# Mutating a nanobody against a SocA family protein

The starting design is a 118-residue nanobody set against a largely helical surface of a SocA family protein from Sulfobacillus harzensis. All structures and binding effects here are computed predictions, and they may be mistaken.

Target sequence: MEAIRVIDWRDVARYFIAVANATGDLMTNLRLQKLVYYAQAWHLALYDQPLMAGTFKAWVHGPVLPELYQQFKMYGSSPIREERYSDDWLTEFQESVHPDTIELLDDVAETYMGFTAFELERMTHREAPWLEAREGLSPDAHRPIREETMKTYYRQLLNDSHDTH

Starting nanobody: QVQLQESGGGLVQAGGSLRLSCAASGTNRPLALMGWYRQAPGKERELVAGIYVGGSANYADSVKSRFTISRDNAKNTVYLQMNSLKPEDTAVYYCAAKSLRDPEKRYWGQGTQVTVSS

Modelled complex:
Amino acid sequence: MEAIRVIDWRDVARYFIAVANATGDLMTNLRLQKLVYYAQAWHLALYDQPLMAGTFKAWVHGPVLPELYQQFKMYGSSPIREERYSDDWLTEFQESVHPDTIELLDDVAETYMGFTAFELERMTHREAPWLEAREGLSPDAHRPIREETMKTYYRQLLNDSHDTH
Amino acid sequence: QVQLQESGGGLVQAGGSLRLSCAASGTNRPLALMGWYRQAPGKERELVAGIYVGGSANYADSVKSRFTISRDNAKNTVYLQMNSLKPEDTAVYYCAAKSLRDPEKRYWGQGTQVTVSS
């Protein structure tokens, strides 16, 4: 069996930007952080491997990949203007990665791109990976989000035997 | 719309084996989770085994080491190999699946009867 290779987090971000451009959607840095987080989380749950290298941190406004945040911080809260990530770019990207990776990214996009950054933030605030990493933490501190917790929690979302209150 | 079709049920003597199959249609992509549930008369439906699209599997304690779940993602089909069958395994077996797109919704097959005689 061929191992699924870790891919560049820049390309995962570019994927979501390209999808937003193709559909006339507005992409912001904070929204992008959550989408990229969910791509990592679901890849861990479904494939038992990370999609991307790097460590997601539990910021007060939800999971963030700090390197990705820095990449787009010049936009502040304004929409990201990266027009070069178009349908043509998306086609080339899809040909360059494992088909299972594309299926995952497409599923994440279809599941989560209907939500605003605020809605996604609230969703992550109710979920164990972020909550665990924030336990006892002051508002201005950050802690890594554990990948094992991401894998276990999102597997439980798929399982009817999950005991929820 | 995803549809699930089971096959392979039937009557078997205790100690015997059966292999269940379930093919998914109505989608061109692999389902995030596929699995098998069972329901004996007068009992609640219970999970037997599940398998994620990446190949990781889990099992109910009552069937561990006797049952093996596997899947063929190209055919969108899940299999349950049931060995060392016991009368307690008698039930209707249902194929189930979930997609990532609607994680709160579980798709169900029509069920196939497995009867294990003593």
């Amino acid at each position: 069996m061929e191992a699924i290779r870790v891919i560049d987090w820049r390309d995962v971000a570019r994927y979501f930007i390209a999808v937003a451009n193709a559909t006339g959607d507005l992409m912001t840095n904070l929204r992008l952080q959550k989408l990229v987080y969910y791509a990592q989380a679901w890849h861990l749950a479904l494939y038992d491997q990370p999609l991307m290298a790097g460590t997601f941190k539990a910021w007060v406004h939800g999971p963030v990949l700090p390197e990705l945040y820095q990449q787009f911080k010049m936009y502040g809260s304004s929409p990201i203007r990266e027009e070069r990530y178009s349908d043509d770019w998306l086609t080339e990207f899809q040909e360059s990665v494992h088909p299972d990776t594309i299926e995952l990214l497409d599923d994440v996009a279809e599941t989560y791109m209907g939500f605003t950054a605020f809605e996604l933030e609230r969703m992550t605030h109710r979920e164990a990976p972020w909550l665990e990493a924030r336990e006892g933490l002051s508002p201005d501190a950050h802690r890594p989000i554990r990948e094992e917790t991401m894998k276990t929690y999102y597997r439980q979302l798929l399982n009817d035997s999950h005991d929820t209150h | 719309q995803v549809q699930l079709q089971e096959s392979g049920g039937g009557l078997v003597q205790a100690g015997g084996s059966l292999r269940l199959s379930c093919a998914a249609s109505g989608t061109n992509r692999p389902l995030a989770l596929m699995g098998w549930y069972r329901q004996a008369p007068g009992k609640e439906r219970e999970l037997v085994a599940g398998i994620y699209v990446g190949g990781s599997a889990n099992y109910a304690d009552s069937v561990k080491s006797r049952f093996t779940i596997s899947r063929d993602n190209a055919k969108n089909t899940v299999y349950l190999q049931m060995n060392s069958l016991k009368p307690e395994d008698t039930a209707v077996y249902y194929c189930a699946a979930k997609s990532l797109r609607d994680p709160e919704k579980r798709y169900w097959g029509q069920g196939t009867q497995v009867t294990v005689s003593s």

Residues are numbered sequentially along each chain, without an antibody numbering scheme.

All three binding loops reach the target. In CDR1, Arg29 forms salt bridges with target Asp107 and Glu110, while Ala32 and Leu33 rest on target Leu158. CDR2 spans target Leu46, Tyr47 and Arg155. In CDR3, Lys98 hydrogen-bonds to the backbone of target Leu158, Leu100 lies against target Trp42, and Arg101 pairs with target Glu110.

Each round mutates the best design so far and is compared with it. A mutation is carried forward only if it improves the prediction.

## Round 1: S99A

Q: Binder Ser99, in CDR3, only grazes target Leu158. Is S99A predicted to help or harm binding?

A: It harms predicted binding greatly, and the model cannot place the nanobody reliably. So faint a contact does not explain this. The serine hydroxyl may help hold CDR3 in shape.

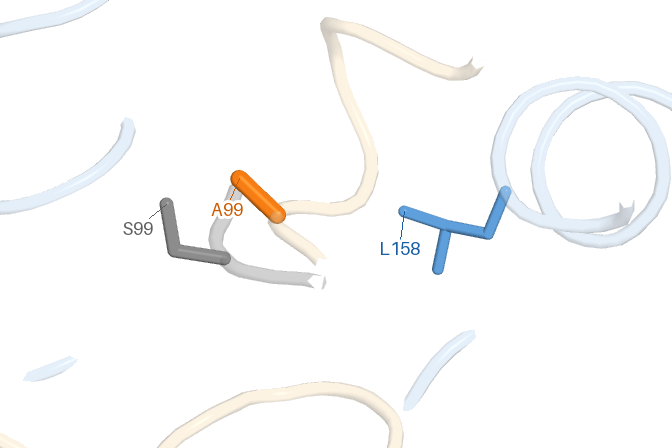
S99A overlaid on the earlier pose near target Leu158, with the old side chain gray, the new one orange and target residues blue. Here and below, any dashes link polar atoms that lie close in one sampled model; the text counts only contacts that most of the models share.

## Round 2: P30A

Q: Binder Pro30, in CDR1, rests against target Glu103. Would P30A strengthen the modelled grip?

A: No, the modelled grip is far weaker, and no dependable pose emerges. Proline restricts the backbone, so alanine may leave CDR1 too flexible to present its neighbouring side chains.

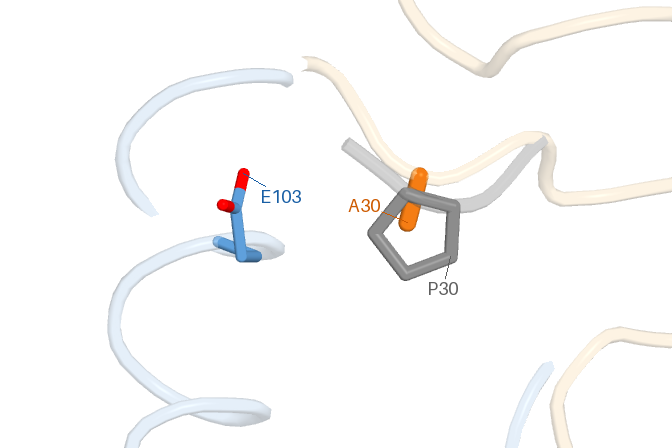
P30A overlaid on the earlier pose, with target Glu103.

## Round 3: S99L

Q: Would you expect S99L, which puts a larger, greasy side chain where binder Ser99 brushes target Leu158, to loosen the hold?

A: Yes, the predicted hold loosens sharply, and the pose is uncertain. Leucine offers more hydrophobic surface than alanine, but it too lacks the hydroxyl that may support the loop.

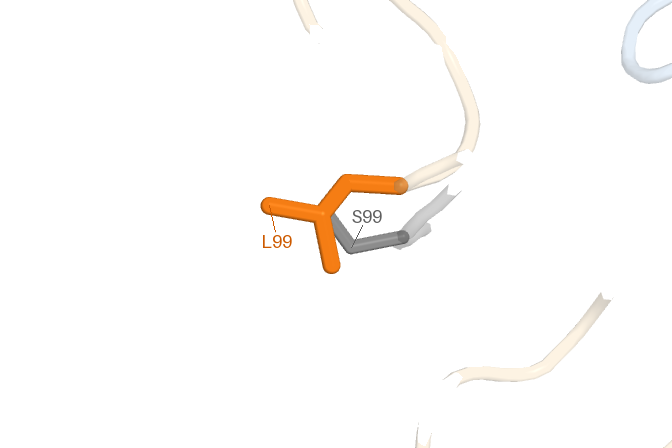
S99L overlaid on the earlier pose, with no target residue near enough to draw.

## Round 4: Y52H

Q: Binder Tyr52, in CDR2, lies against target Arg155 and Leu158. What verdict would you give Y52H?

A: Very unfavourable; predicted binding drops steeply, with no trustworthy placement. Histidine is smaller and more polar, and probably covers the leucine and the arginine's long side chain less well.

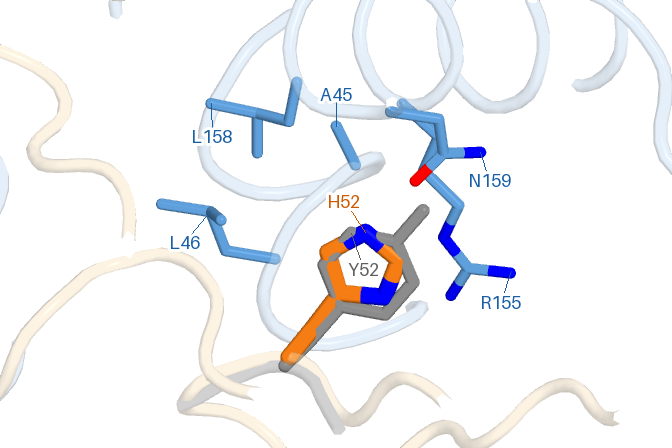
Y52H amid target Ala45, Leu46, Arg155, Leu158 and Asn159.

## Round 5: V53N

Q: Binder Val53, in CDR2, nestles against target Leu46 and Tyr47. What happens to predicted binding with V53N?

A: Predicted binding decreases. Asn53 touches Tyr47 and hydrogen-bonds to it, but loses Leu46. The new bond apparently fails to repay the lost hydrophobic packing.

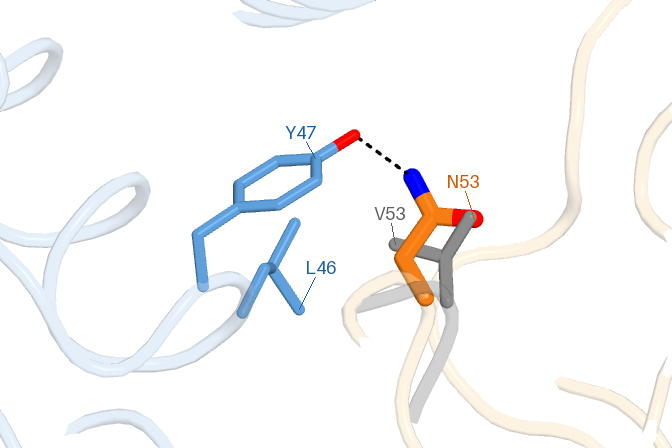
V53N beside target Leu46 and Tyr47.

## Round 6: S99H

Q: S99H places a polar ring where binder Ser99 lightly meets target Leu158. Does it help or harm modelled binding?

A: It harms modelled binding severely, again leaving the pose unresolved. With alanine, leucine and histidine all faring badly, the loop may need a residue that is both small and polar here.

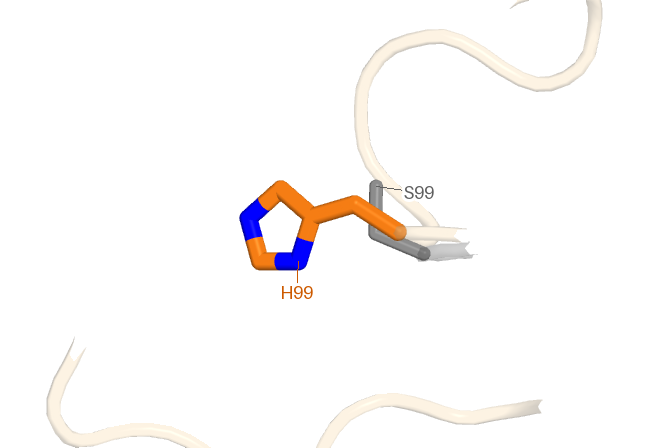
S99H overlaid on the earlier pose, with no target residue within drawing range.

## Round 7: S56R

Q: Binder Ser56, in CDR2, hydrogen-bonds to target Arg155. Would S56R strengthen the predicted grip?

A: No, it weakens the predicted grip. Arg56 lies against Arg155, replacing the hydrogen bond with a close approach of positive charges that probably repel.

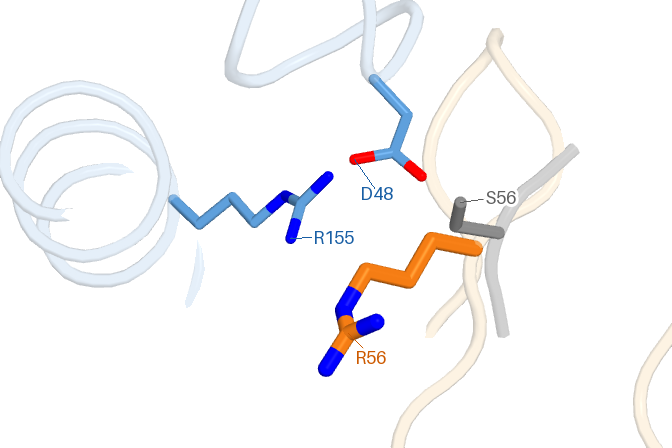
S56R with target Asp48 and Arg155.

## Round 8: P103Y

Q: Binder Pro103, in CDR3, just skims target Leu157 and Leu158. Would you expect P103Y to loosen the hold?

A: No, it tightens the predicted hold. Tyr103 settles against target Trp42 and Leu157, its ring likely covering hydrophobic surface that proline could not reach. P103Y is carried forward in the best design so far.

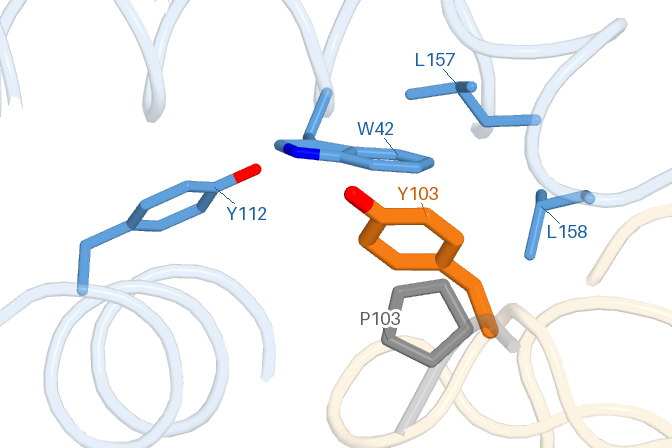
P103Y among target Trp42, Tyr112, Leu157 and Leu158.

## Round 9: S56P

Q: In the best design so far, binder Ser56 makes only glancing contact with target Asp48 and Arg155. What is the verdict on S56P?

A: Neutral; predicted binding is about level. Pro56 brushes the same residues, plus target Leu46 and Tyr47. The position seems to tolerate a compact, uncharged replacement, but without a gain, serine stays.

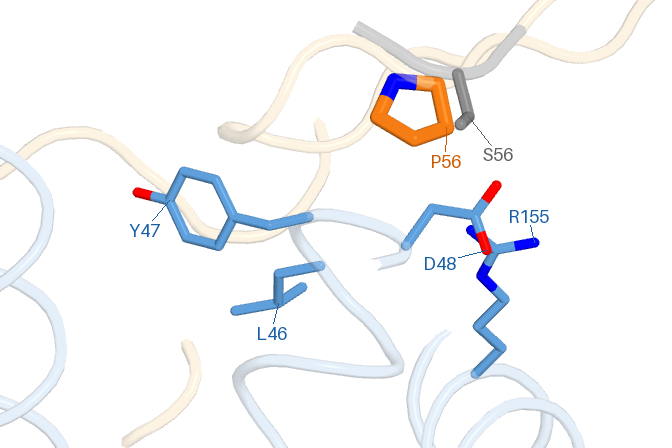
S56P near target Leu46, Tyr47, Asp48 and Arg155.

## Round 10: L33Y

Q: Binder Leu33, in CDR1, sits on target Leu158. Suppose L33Y is introduced. What happens to computed binding?

A: Computed binding increases. Tyr33 keeps the Leu158 contact and extends to target Asn159, although binder Lys98 loses its hydrogen bond to the Leu158 backbone. The broader packing appears to outweigh that loss. L33Y joins P103Y in the best design so far.

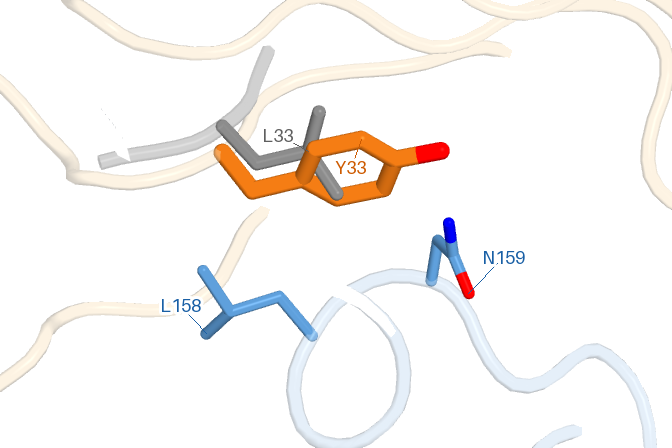
L33Y beside target Leu158 and Asn159.

## Round 11: Y33A

Q: Binder Tyr33 now covers target Leu158 and Asn159. Does Y33A help or harm predicted binding?

A: It harms predicted binding greatly. Ala33 scarcely reaches Leu158, and the return of binder Lys98's bond to that residue's backbone does not compensate. Side-chain bulk seems to matter more than this bond.

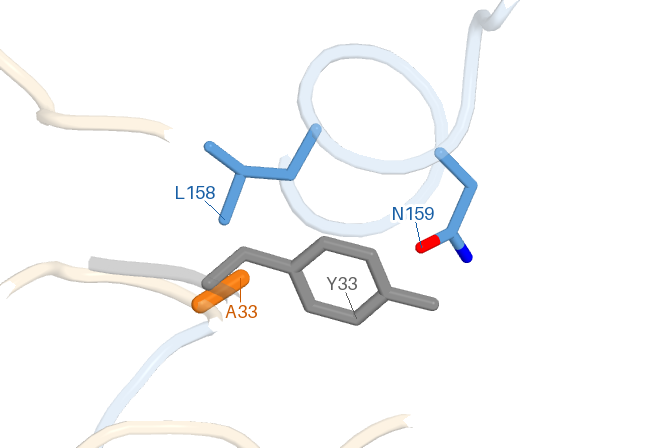
Y33A with target Leu158 and Asn159.

## Round 12: Y103G

Q: Binder Tyr103 leans on target Trp42 and Leu157. Would Y103G strengthen the modelled grip?

A: No, the modelled grip is much weaker. Gly103 makes no lasting contact, and the nanobody shifts on the target. The ring probably anchors CDR3, and glycine may also slacken the loop.

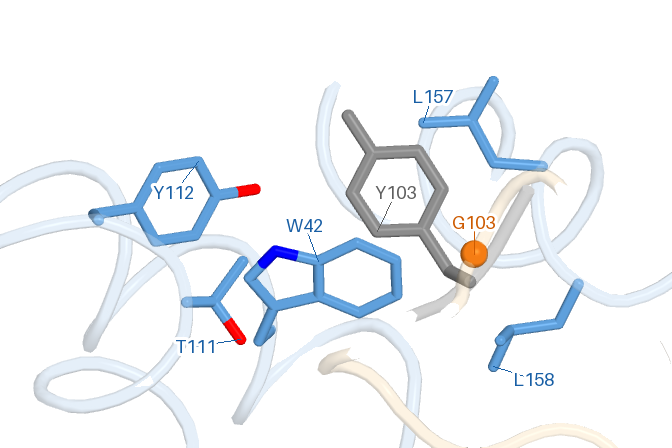
Y103G amid target Trp42, Thr111, Tyr112, Leu157 and Leu158.

## Round 13: G54Y

Q: The backbone of binder Gly54, in CDR2, hydrogen-bonds to the backbone of target Leu46. Would you expect G54Y to loosen the hold?

A: Yes, the predicted hold loosens greatly. Tyr54 meets target Tyr47 and Asp48, but the backbone bond disappears. Binder Tyr52 also loses a contact with Leu46, and binder Arg29 its salt bridge to target Glu110. A side chain here likely prevents the backbones from approaching closely.

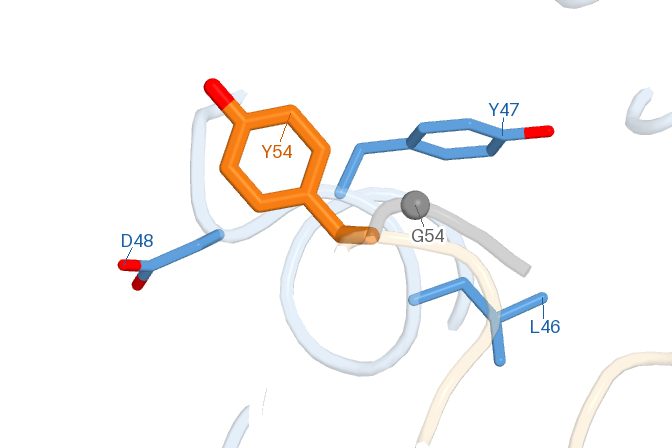
G54Y near target Leu46, Tyr47 and Asp48.

## Round 14: R106S

Q: In the best design so far, binder Arg106 in CDR3 forms a salt bridge with target Asp163 and a hydrogen bond to the target's Leu158 backbone. What verdict would you give R106S?

A: Neutral; predicted binding hardly moves. Ser106 only grazes target Ser161 and Asp163, while binder Arg29 gains contact with target Glu103, and binder Tyr37 with Ser161. These may offset the loss, or the arginine's bonds may add little because water competes for them. Arg106 stays.

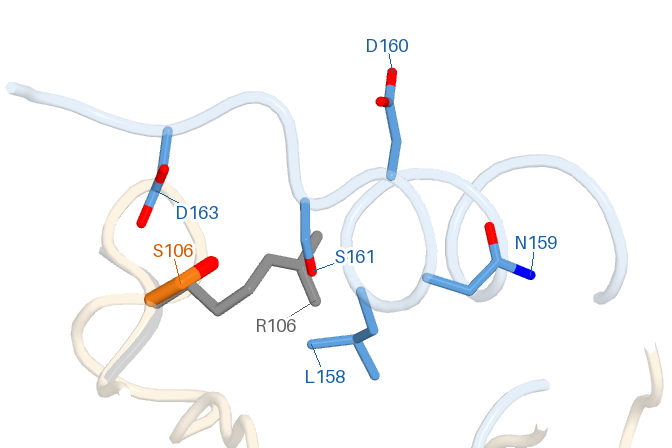
R106S with target Leu158, Asn159, Asp160, Ser161 and Asp163.

## Round 15: G54V

Q: G54V adds a short, branched side chain where binder Gly54 bonds to the backbone of target Leu46. What happens to predicted binding?

A: Predicted binding falls steeply. Val54 touches target Leu46 and Tyr47, but the backbone bond is gone. So are the links from binder Tyr52 to Leu46, binder Ser56 to target Arg155, and binder Arg29 to target Glu110. Binder Arg29 and Arg101 pick up contacts with target Glu103 and Asp107 respectively, evidently too little in return. As with tyrosine, the loop seems to need glycine's small size or backbone freedom.

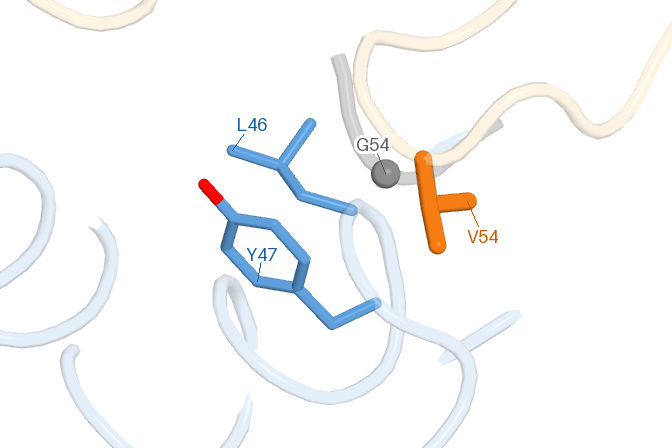
G54V beside target Leu46 and Tyr47.

## Round 16: Y33E

Q: Y33E puts a negative charge where binder Tyr33 rests on target Leu158 and Asn159. Does it help or harm computed binding?

A: It harms computed binding. Glu33 finds no stable partner. Binder Lys98 regains its bond to the Leu158 backbone, while binder Ser56 loses its bond to target Arg155. A carboxylate likely prefers water to the leucine surface that tyrosine covers.

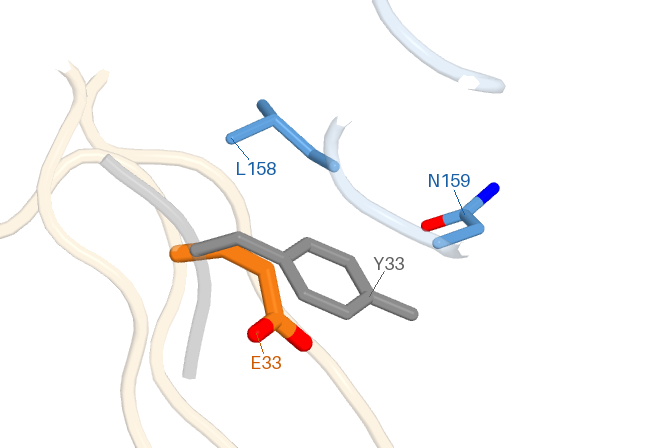
Y33E near target Leu158 and Asn159.

## Round 17: Y52L

Q: Binder Tyr52 now touches target Leu46, Arg155 and Leu158, and hydrogen-bonds to target Asn159. Would Y52L strengthen the predicted grip?

A: No, it weakens the predicted grip. Leu52 keeps Arg155 and Leu158 but loses Leu46 and Asn159, and binder Ser56 no longer bonds to Arg155. Taken with the histidine result, this suggests the site needs tyrosine's combination of a broad ring and a hydroxyl.

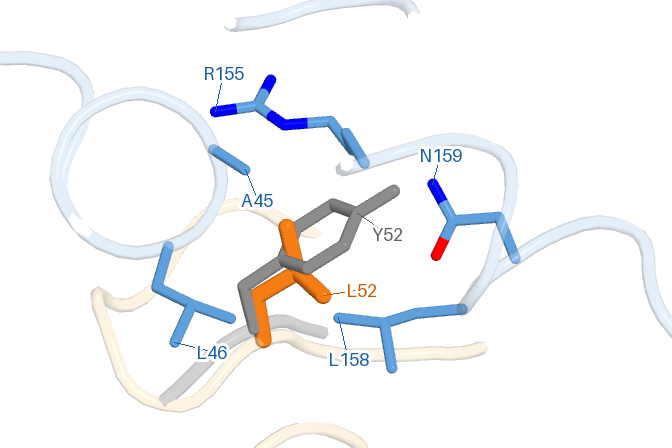
Y52L amid target Ala45, Leu46, Arg155, Leu158 and Asn159.

## Round 18: L100P

Q: Binder Leu100, in CDR3, fits against target Trp42, Asp107 and Thr111. Would you expect L100P to loosen the hold?

A: Yes, the predicted hold loosens. Pro100 keeps Trp42 and makes a backbone hydrogen bond to Thr111, but no longer packs against Asp107 or Thr111. Binder Arg29 loses its salt bridge to target Glu110 and touches target Glu103, while binder Arg101 gains contact with Asp107. The shorter, rigid proline probably fills this space less well.

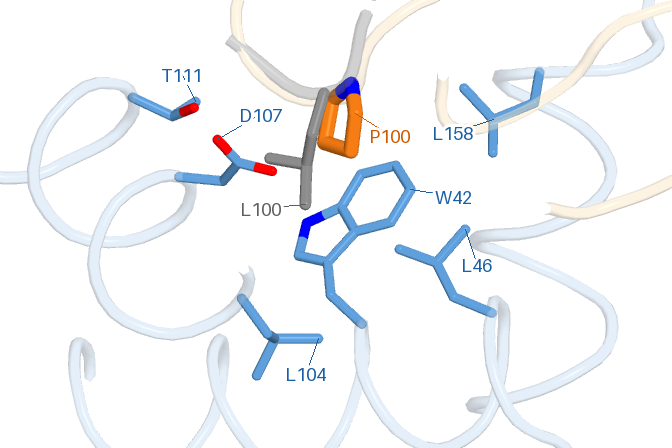
L100P among target Trp42, Leu46, Leu104, Asp107, Thr111 and Leu158.

## The final design

The best design overall carries L33Y and P103Y. It is predicted to bind far better than the starting nanobody, and its interface is modelled with confidence.

Final nanobody: QVQLQESGGGLVQAGGSLRLSCAASGTNRPLAYMGWYRQAPGKERELVAGIYVGGSANYADSVKSRFTISRDNAKNTVYLQMNSLKPEDTAVYYCAAKSLRDYEKRYWGQGTQVTVSS

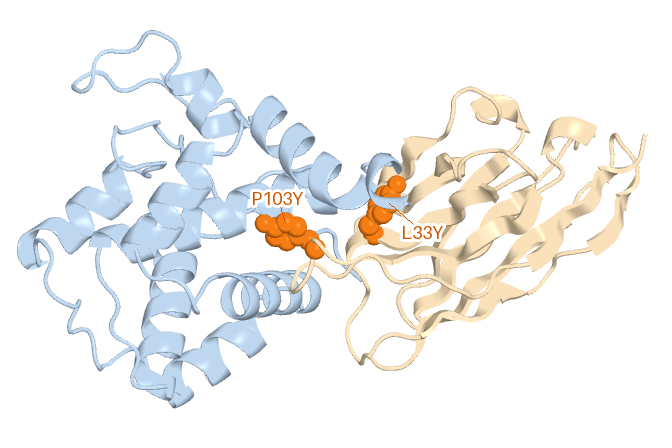
The final complex, with the target pale blue, the binder pale orange and the side chains that differ from the start as orange spheres.

## What this target wants from a binder

The predictions favour broad coverage of the hydrophobic surface formed by target Trp42, Leu46, Leu157 and Leu158. Tyrosine suits binder positions 33 and 52, around target Leu158 and Asn159, and binder position 103, against target Trp42 and Leu157. Hydrophobic binder residues Val53 and Leu100 extend that coverage.

They also favour keeping binder Gly54 for its backbone bond to target Leu46, along with binder Pro30 and Ser99, which may shape their loops. Binder Arg29 and Arg101 complement the acidic patch at target Asp107 and Glu110, though neither is tested by mutation. Binder positions 56 and 106 look more forgiving, accepting proline and serine respectively.

The predictions argue against shrinking the tyrosines, adding a side chain at binder position 54, trading hydrophobic packing for a polar or charged group at binder positions 53 and 33, and placing a positive charge beside target Arg155.